A binder for this 4'-phosphopantetheinyl transferase superfamily protein from Erysipelotrichaceae faces a site where basic and acidic side chains mingle with aromatic rings. Stripping water from such a surface is costly, and the binder has to repay that cost through well-placed polar partners and close packing. Every structure and outcome here is computed, and none has been measured.

The target sequence is MRDFAIRWFGHGPEASYAALAPCFQQRVNRYTHPQARQQSIEAYTLLQTLLTRHAIPLQPLRLLPSGKWTMGPWFVSLTHCATGAAALISTRNDSIDMEPVRPLSWKRVEKTLSAAERHALANSSRPEAAFMTFWTRKEAYIKQKSEAGDVSYRAIDTLAWAGRATSWESHGTIVTVLEEIETCDA

The starting binder, a 65-residue minibinder for which no reliable binding pose is predicted, is MLKELIKLYEEFKDREEFSVRFSRFLKKVKKIKDDDDDDDDEIEKKIDDAFEIFLFEWELKMENR

A model of the two together, with the target as the first chain:
Amino acid sequence: MRDFAIRWFGHGPEASYAALAPCFQQRVNRYTHPQARQQSIEAYTLLQTLLTRHAIPLQPLRLLPSGKWTMGPWFVSLTHCATGAAALISTRNDSIDMEPVRPLSWKRVEKTLSAAERHALANSSRPEAAFMTFWTRKEAYIKQKSEAGDVSYRAIDTLAWAGRATSWESHGTIVTVLEEIETCDA
Amino acid sequence: MLKELIKLYEEFKDREEFSVRFSRFLKKVKKIKDDDDDDDDEIEKKIDDAFEIFLFEWELKMENR
């Protein structure tokens, strides 16, 4: 089973800190910047919605040795940015990431891409969106692996496993949902 | 690079998303320095590249707050 929820920011009331379960309040409290804190409140509120939707009992979030967040037998992935927040729950080590489409810094962008990705980007009619598709897929992959010191963005060839990723653009933002990738398939 | 890195650390060290990415950058620098196959110039270039990627990562997160 896998499900996710997304909230786009704009109109309507912000999610309430007070409505979060205490264990989620503790996680939100780690953010000191007000905007990032509110985005985190929104992400945890979406997680609570998913728990209710599937009648899943609230349990402590735990960090596996791999660095992935779990809640009992469930894998959990959270993401947020200026335009929205998202939460994912799954029986597999799936992940979600989101980032607004923005202007490219060619010097920096080139360094993050595989040869195949650089070729695809050079031939794209929408290079900013294409880049952010690759980028959110790399970030979603890293969330599954969690060995921060071993990350090389250029070595992560997202085209090699594009069939396991679903990416789309909404509200000027790329959202990526990634199925679990085995380490040797990267 | 060192002055810029210290400034970023002092400004953002209390933010979780900065701490995660800063730690990742430092681990990458350590691996680059431990590579016996590279001369000093190649090591410096690789560290500069890693720093530019770290700046890009953090710029994305600053704009997304």

The first candidate changes Ile53 to Tyr in the binder's third helix. From what the model says, this likely diminishes binding. Neither version docks convincingly, so there are no contacts to explain the decline.

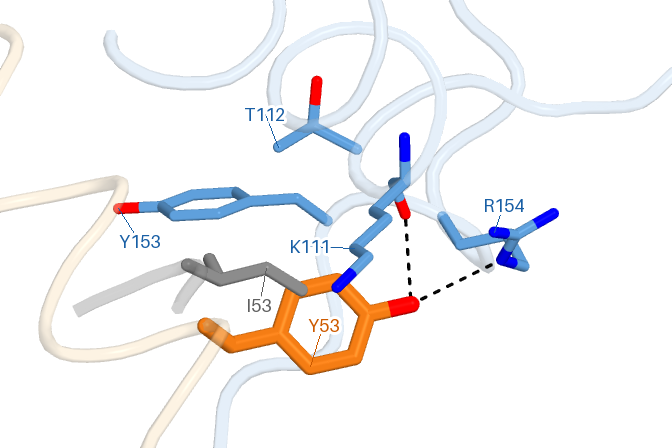
Ile53 to Tyr near target Lys111, Thr112 and Tyr153, with the old side chain in gray, the new one in orange and target residues in blue. Here and below, any dashes link polar atoms that lie close in one sampled model; the text follows the consensus of the predictions, so the two can differ.

The next pairs Glu57 to Leu with Leu60 to Arg, in the same helix. In silico, affinity declines relative to the running best. A negative charge goes and a positive one arrives, but the pose stays uncertain and neither substitution can be singled out.

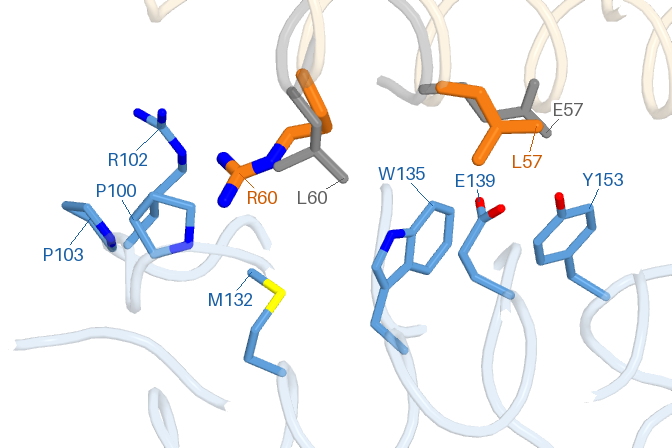
Glu57 to Leu and Leu60 to Arg, with target Arg102, Trp135, Glu139 and Tyr153.

With Glu52 to Val, the binder is expected to underperform the running best. Valine removes a carboxylate and suits a helix less well, though without a dependable pose either explanation is conjecture.

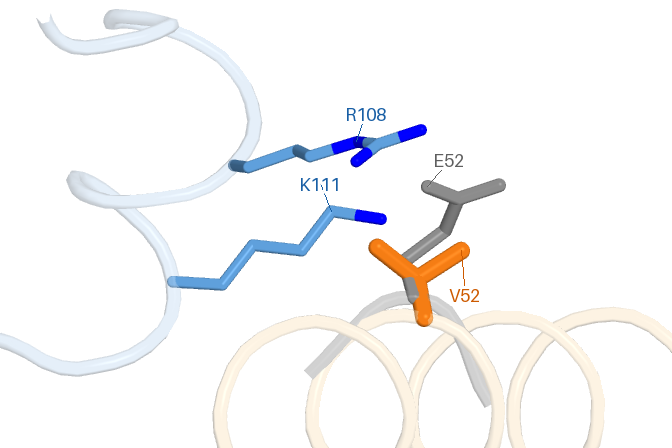
Glu52 to Val, with target Arg108 and Lys111.

Glu59 to Asn, further along that helix, likely diminishes binding in the model. The side chain becomes shorter and neutral, and again there is no settled interface to interpret.

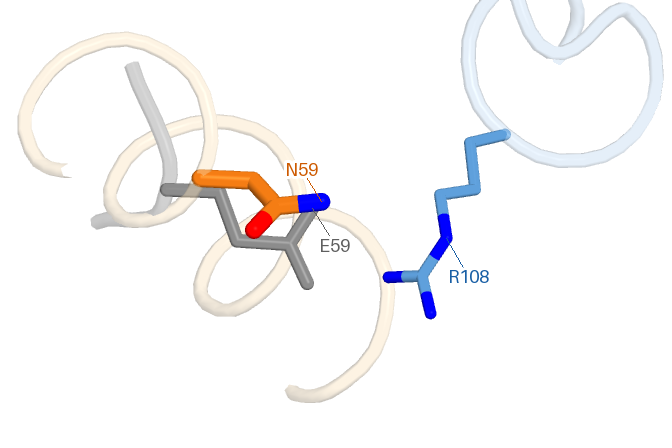
Glu59 to Asn, with target Arg108.

For Ile53 to Lys, computed affinity falls below the running best. A flexible cation, like the aromatic ring before it, leaves the docking unresolved, so the starting design remains the reference.

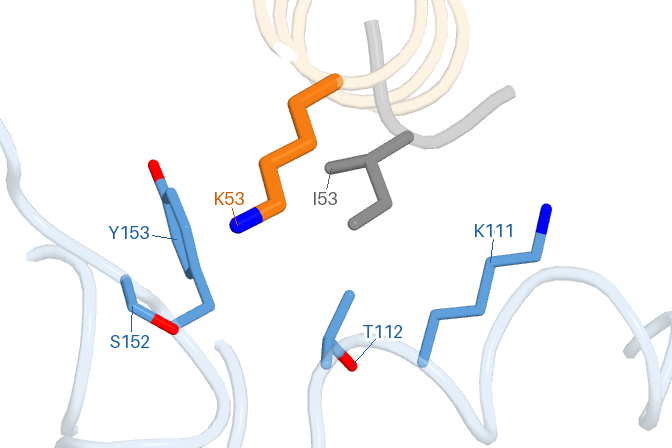
Ile53 to Lys, with target Lys111, Thr112 and Tyr153.

With Glu52 to Asp and the C-terminal Arg65 to Tyr together, the binder is predicted to outbind the running best. A credible pose now appears. Asp52 forms salt bridges with target Arg108 and Lys111, while Tyr65 lies against target His33, Ala36 and Gln39. A short acid beside two cations and a ring on a small, partly polar patch both make sense, but their contributions cannot be separated. Both are carried forward.

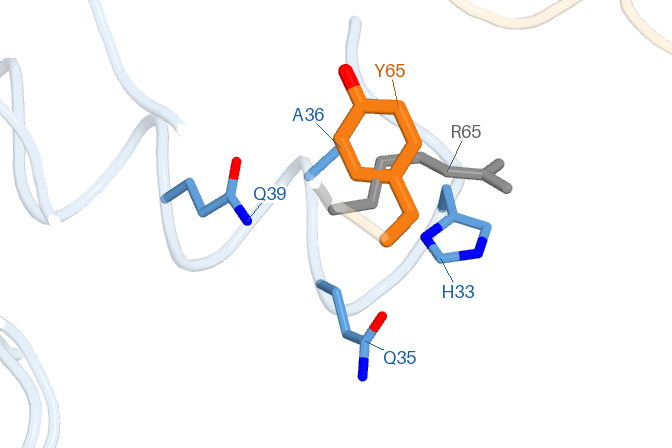
Arg65 to Tyr, with target His33, Gln35, Ala36 and Gln39.

According to the model, Phe56 to Trp in the third helix likely weakens binding. The phenylalanine sits against target Arg108, Thr112, Phe131 and Trp135. The indole keeps the arginine and the aromatic neighbors but loses Thr112, and binder Glu16 comes off target Tyr31. New contacts elsewhere, including a hydrogen bond from binder Asn64 to target Arg102, do not compensate. I suspect the larger ring fits this hollow less well.

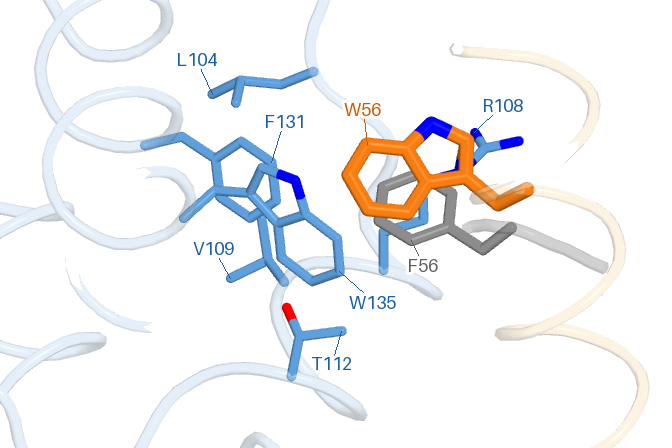
Phe56 to Trp, with target Arg108, Thr112, Phe131 and Trp135.

Arg15 to Asp reverses a charge in the loop between the binder's first two helices. In silico, affinity improves greatly over the running best. The arginine rested on target His33, whereas the aspartate only grazes the stretch from Arg30 to His33. Next door, however, binder Glu16 gains a main-chain hydrogen bond with target Arg30. Plausibly a small acid lets the loop settle against a basic segment that repelled the arginine. Asp15 stays.

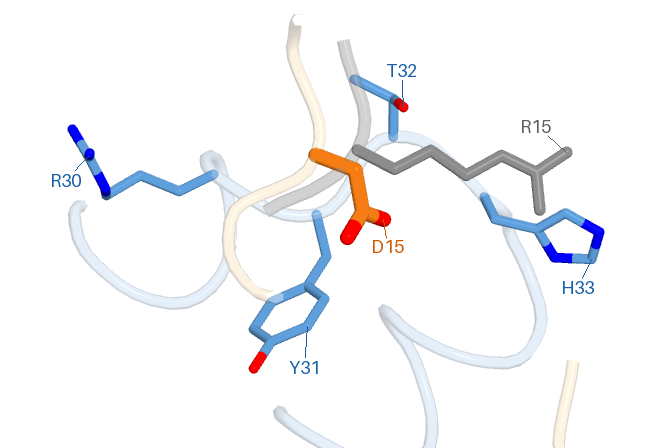
Arg15 to Asp, with target Arg30, Tyr31, Thr32 and His33.

With Ile53 to Val and Asn64 to Ser, the binder should track the running best closely, by prediction. Val53 keeps target Tyr153 but lets go of Lys111. Asn64, at the end of the third helix, packed against target Cys81 and Ala82 and hydrogen-bonded to Gln39, Ala82 and Glu99, whereas serine makes only a main-chain bond to Ala82. Gains elsewhere, such as binder Leu60 reaching target Met132, may offset these losses. Neither substitution is kept.

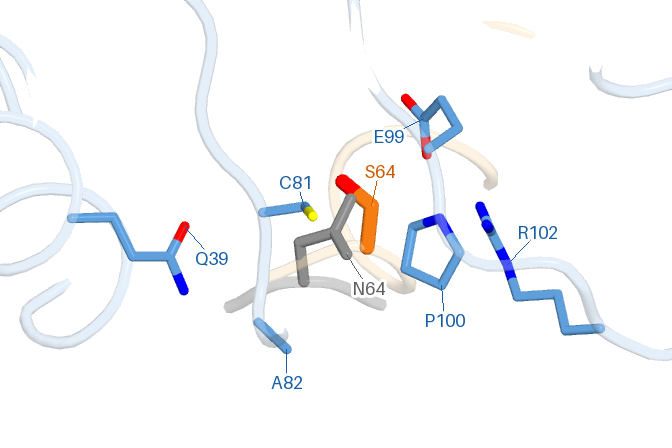
Asn64 to Ser, with target Gln39, Cys81, Ala82 and Glu99.

From what the model says, Arg21 to Leu in the second helix likely diminishes binding. The arginine made a salt bridge with target Glu139 and a hydrogen bond to Tyr153, and leucine finds no lasting partner. Binder Arg24 also leaves target Gly149. Although binder Glu17 picks up target Tyr31, losing the charge pair seems to matter more.

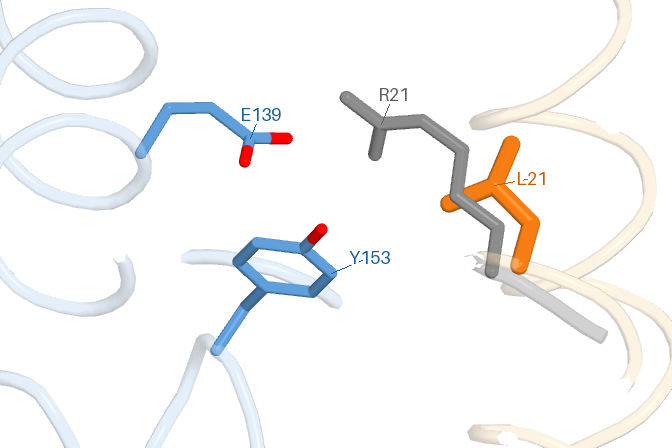
Arg21 to Leu, with target Glu139 and Tyr153.

Lys27 to Arg and Lys28 to Leu come together in the same helix, and computed affinity rises above the running best. Both lysines merely skimmed the target loop running from Glu147 to Ser152. Now Arg27 packs and forms a salt bridge with target Asp150, and Leu28 meets Val151. This matching of cation to acid and aliphatic to aliphatic apparently outweighs the loss of binder Lys31's bridge to Asp150, Asp52's bridge to Arg108 and Arg21's hydrogen bond to Tyr153. The pair is adopted, with the credit undivided.

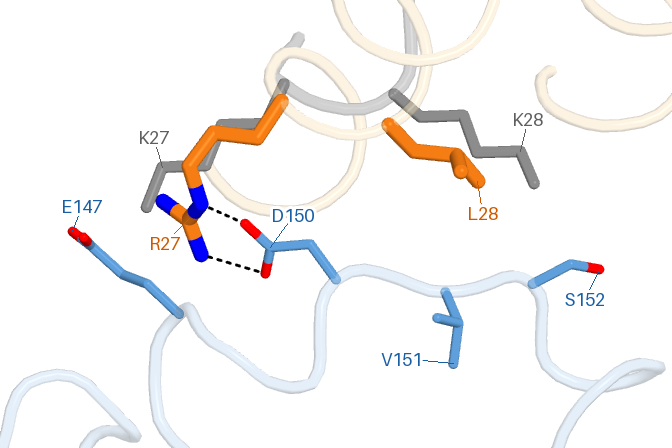
Lys27 to Arg and Lys28 to Leu, with target Glu147, Asp150, Val151 and Ser152.

With Phe12 to Trp in the first helix, the binder is expected to outbind the running best. Either ring lies against target His33, but the indole offers a broader face, and binder Asp15 now packs on target Thr32. The extra surface may seat this corner more snugly. Trp12 is retained.

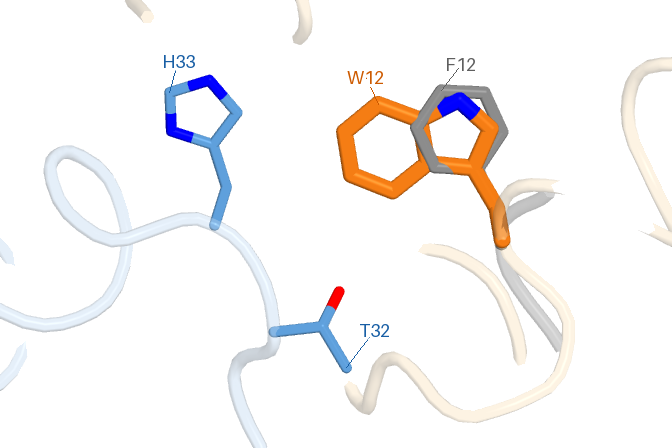
Phe12 to Trp, with target Thr32 and His33.

Asp14 to His, in the adjoining loop, likely has no effect on binding in the model. Both side chains only brush target Arg30 and Thr32, which suggests a peripheral position. Binder Leu28 loses contact with target Asp150 at no evident cost, and the running best is unchanged.

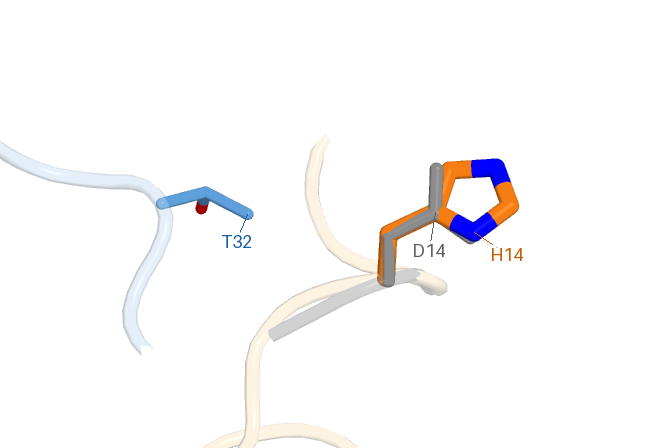
Asp14 to His, with target Thr32.

For Glu63 to Pro, near the end of the third helix, affinity in silico drops far below the running best. The glutamate packed against target Arg102 and formed a salt bridge with it, while proline hardly reaches Gln35. Binder Asn64 also loses its bond to target Gln39, Phe56 slips from Thr112, and Leu28 leaves Asp150. Proline has no amide hydrogen to donate, so it probably distorts the helix end as well as removing the charge.

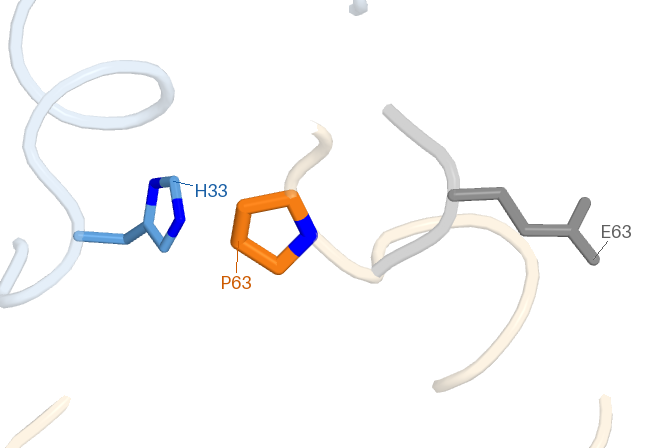
Glu63 to Pro, with the old binder laid onto the new pose and target His33 shown.

With Arg24 to His in the second helix and Asp52 to Met in the third, the binder is predicted to underperform the running best. His24 still touches target Ile142 and adds Asp150, but lacks the arginine's hydrogen bond to Tyr153. Met52 gives up the salt bridge with target Lys111 for a glancing contact. Either loss could be responsible.

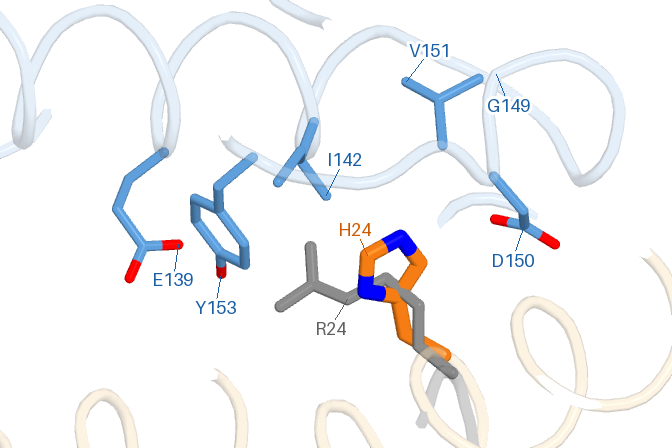
Arg24 to His, with target Ile142, Asp150 and Tyr153.

Ile53 to Val, now on its own, likely leaves binding unchanged according to the model. Valine packs against target Lys111, Thr112 and Tyr153 just as isoleucine does, so the extra carbon appears dispensable. The running best keeps Ile53.

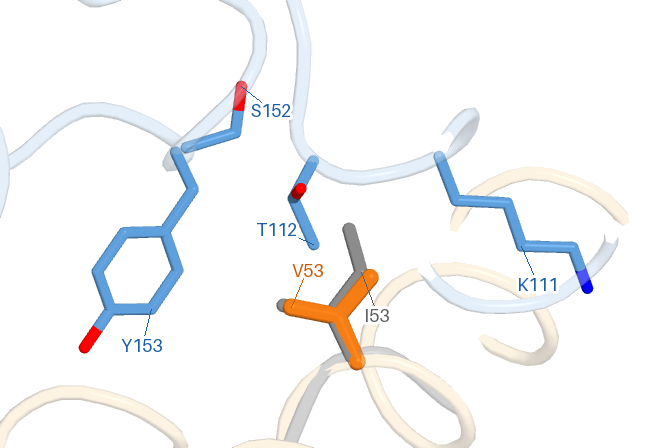
Ile53 to Val, with target Lys111, Thr112 and Tyr153.

The best design overall carries Trp12, Asp15, Arg27, Leu28, Asp52 and Tyr65. It has a confidently modelled interface and is predicted to bind far better than the starting design.

Its sequence is MLKELIKLYEEWKDDEEFSVRFSRFLRLVKKIKDDDDDDDDEIEKKIDDAFDIFLFEWELKMENY

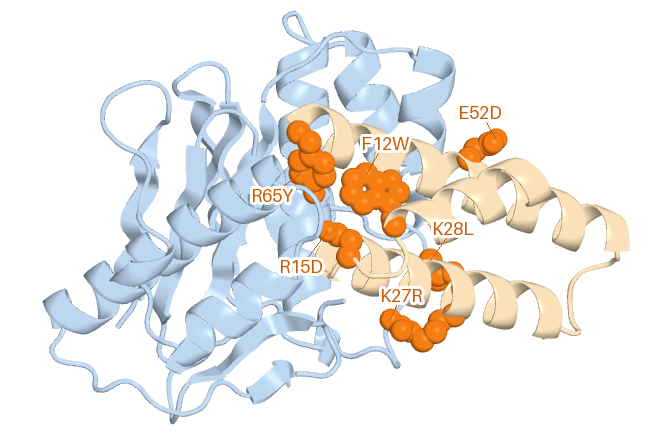
The final complex, with the target in pale blue, the binder in pale orange and side chains that differ from the start as orange spheres.

The predictions favor a compact hydrophobic center bordered by matched charges. On the binder's third helix, Phe56 and Leu60 cover target Trp135, with Phe56 also reaching Phe131, and position 53 takes isoleucine or valine. Around them, binder Asp49 and Asp52 pair with target Lys111, Glu59 with Arg108, and Glu63 with Arg102. The second helix supplies cations for the target's acids, Arg21 for Glu139 and Arg27 for Glu147 and Asp150, with Arg24 bonding to target Tyr153 and Leu28 against Val151. Target His33 is met by aromatic rings at binder positions 12 and 65, and the nearby Arg30 to Thr32 segment by the acids at 15 and 16. Binder position 14 looks tolerant.

The models argue against arginine at binder position 15, a bulkier ring at 56, proline at 63, and trading a charge-paired residue such as Arg21 for a hydrophobic one. Tyrosine or lysine at 53 also fares poorly, though that evidence comes only from designs without a reliable pose.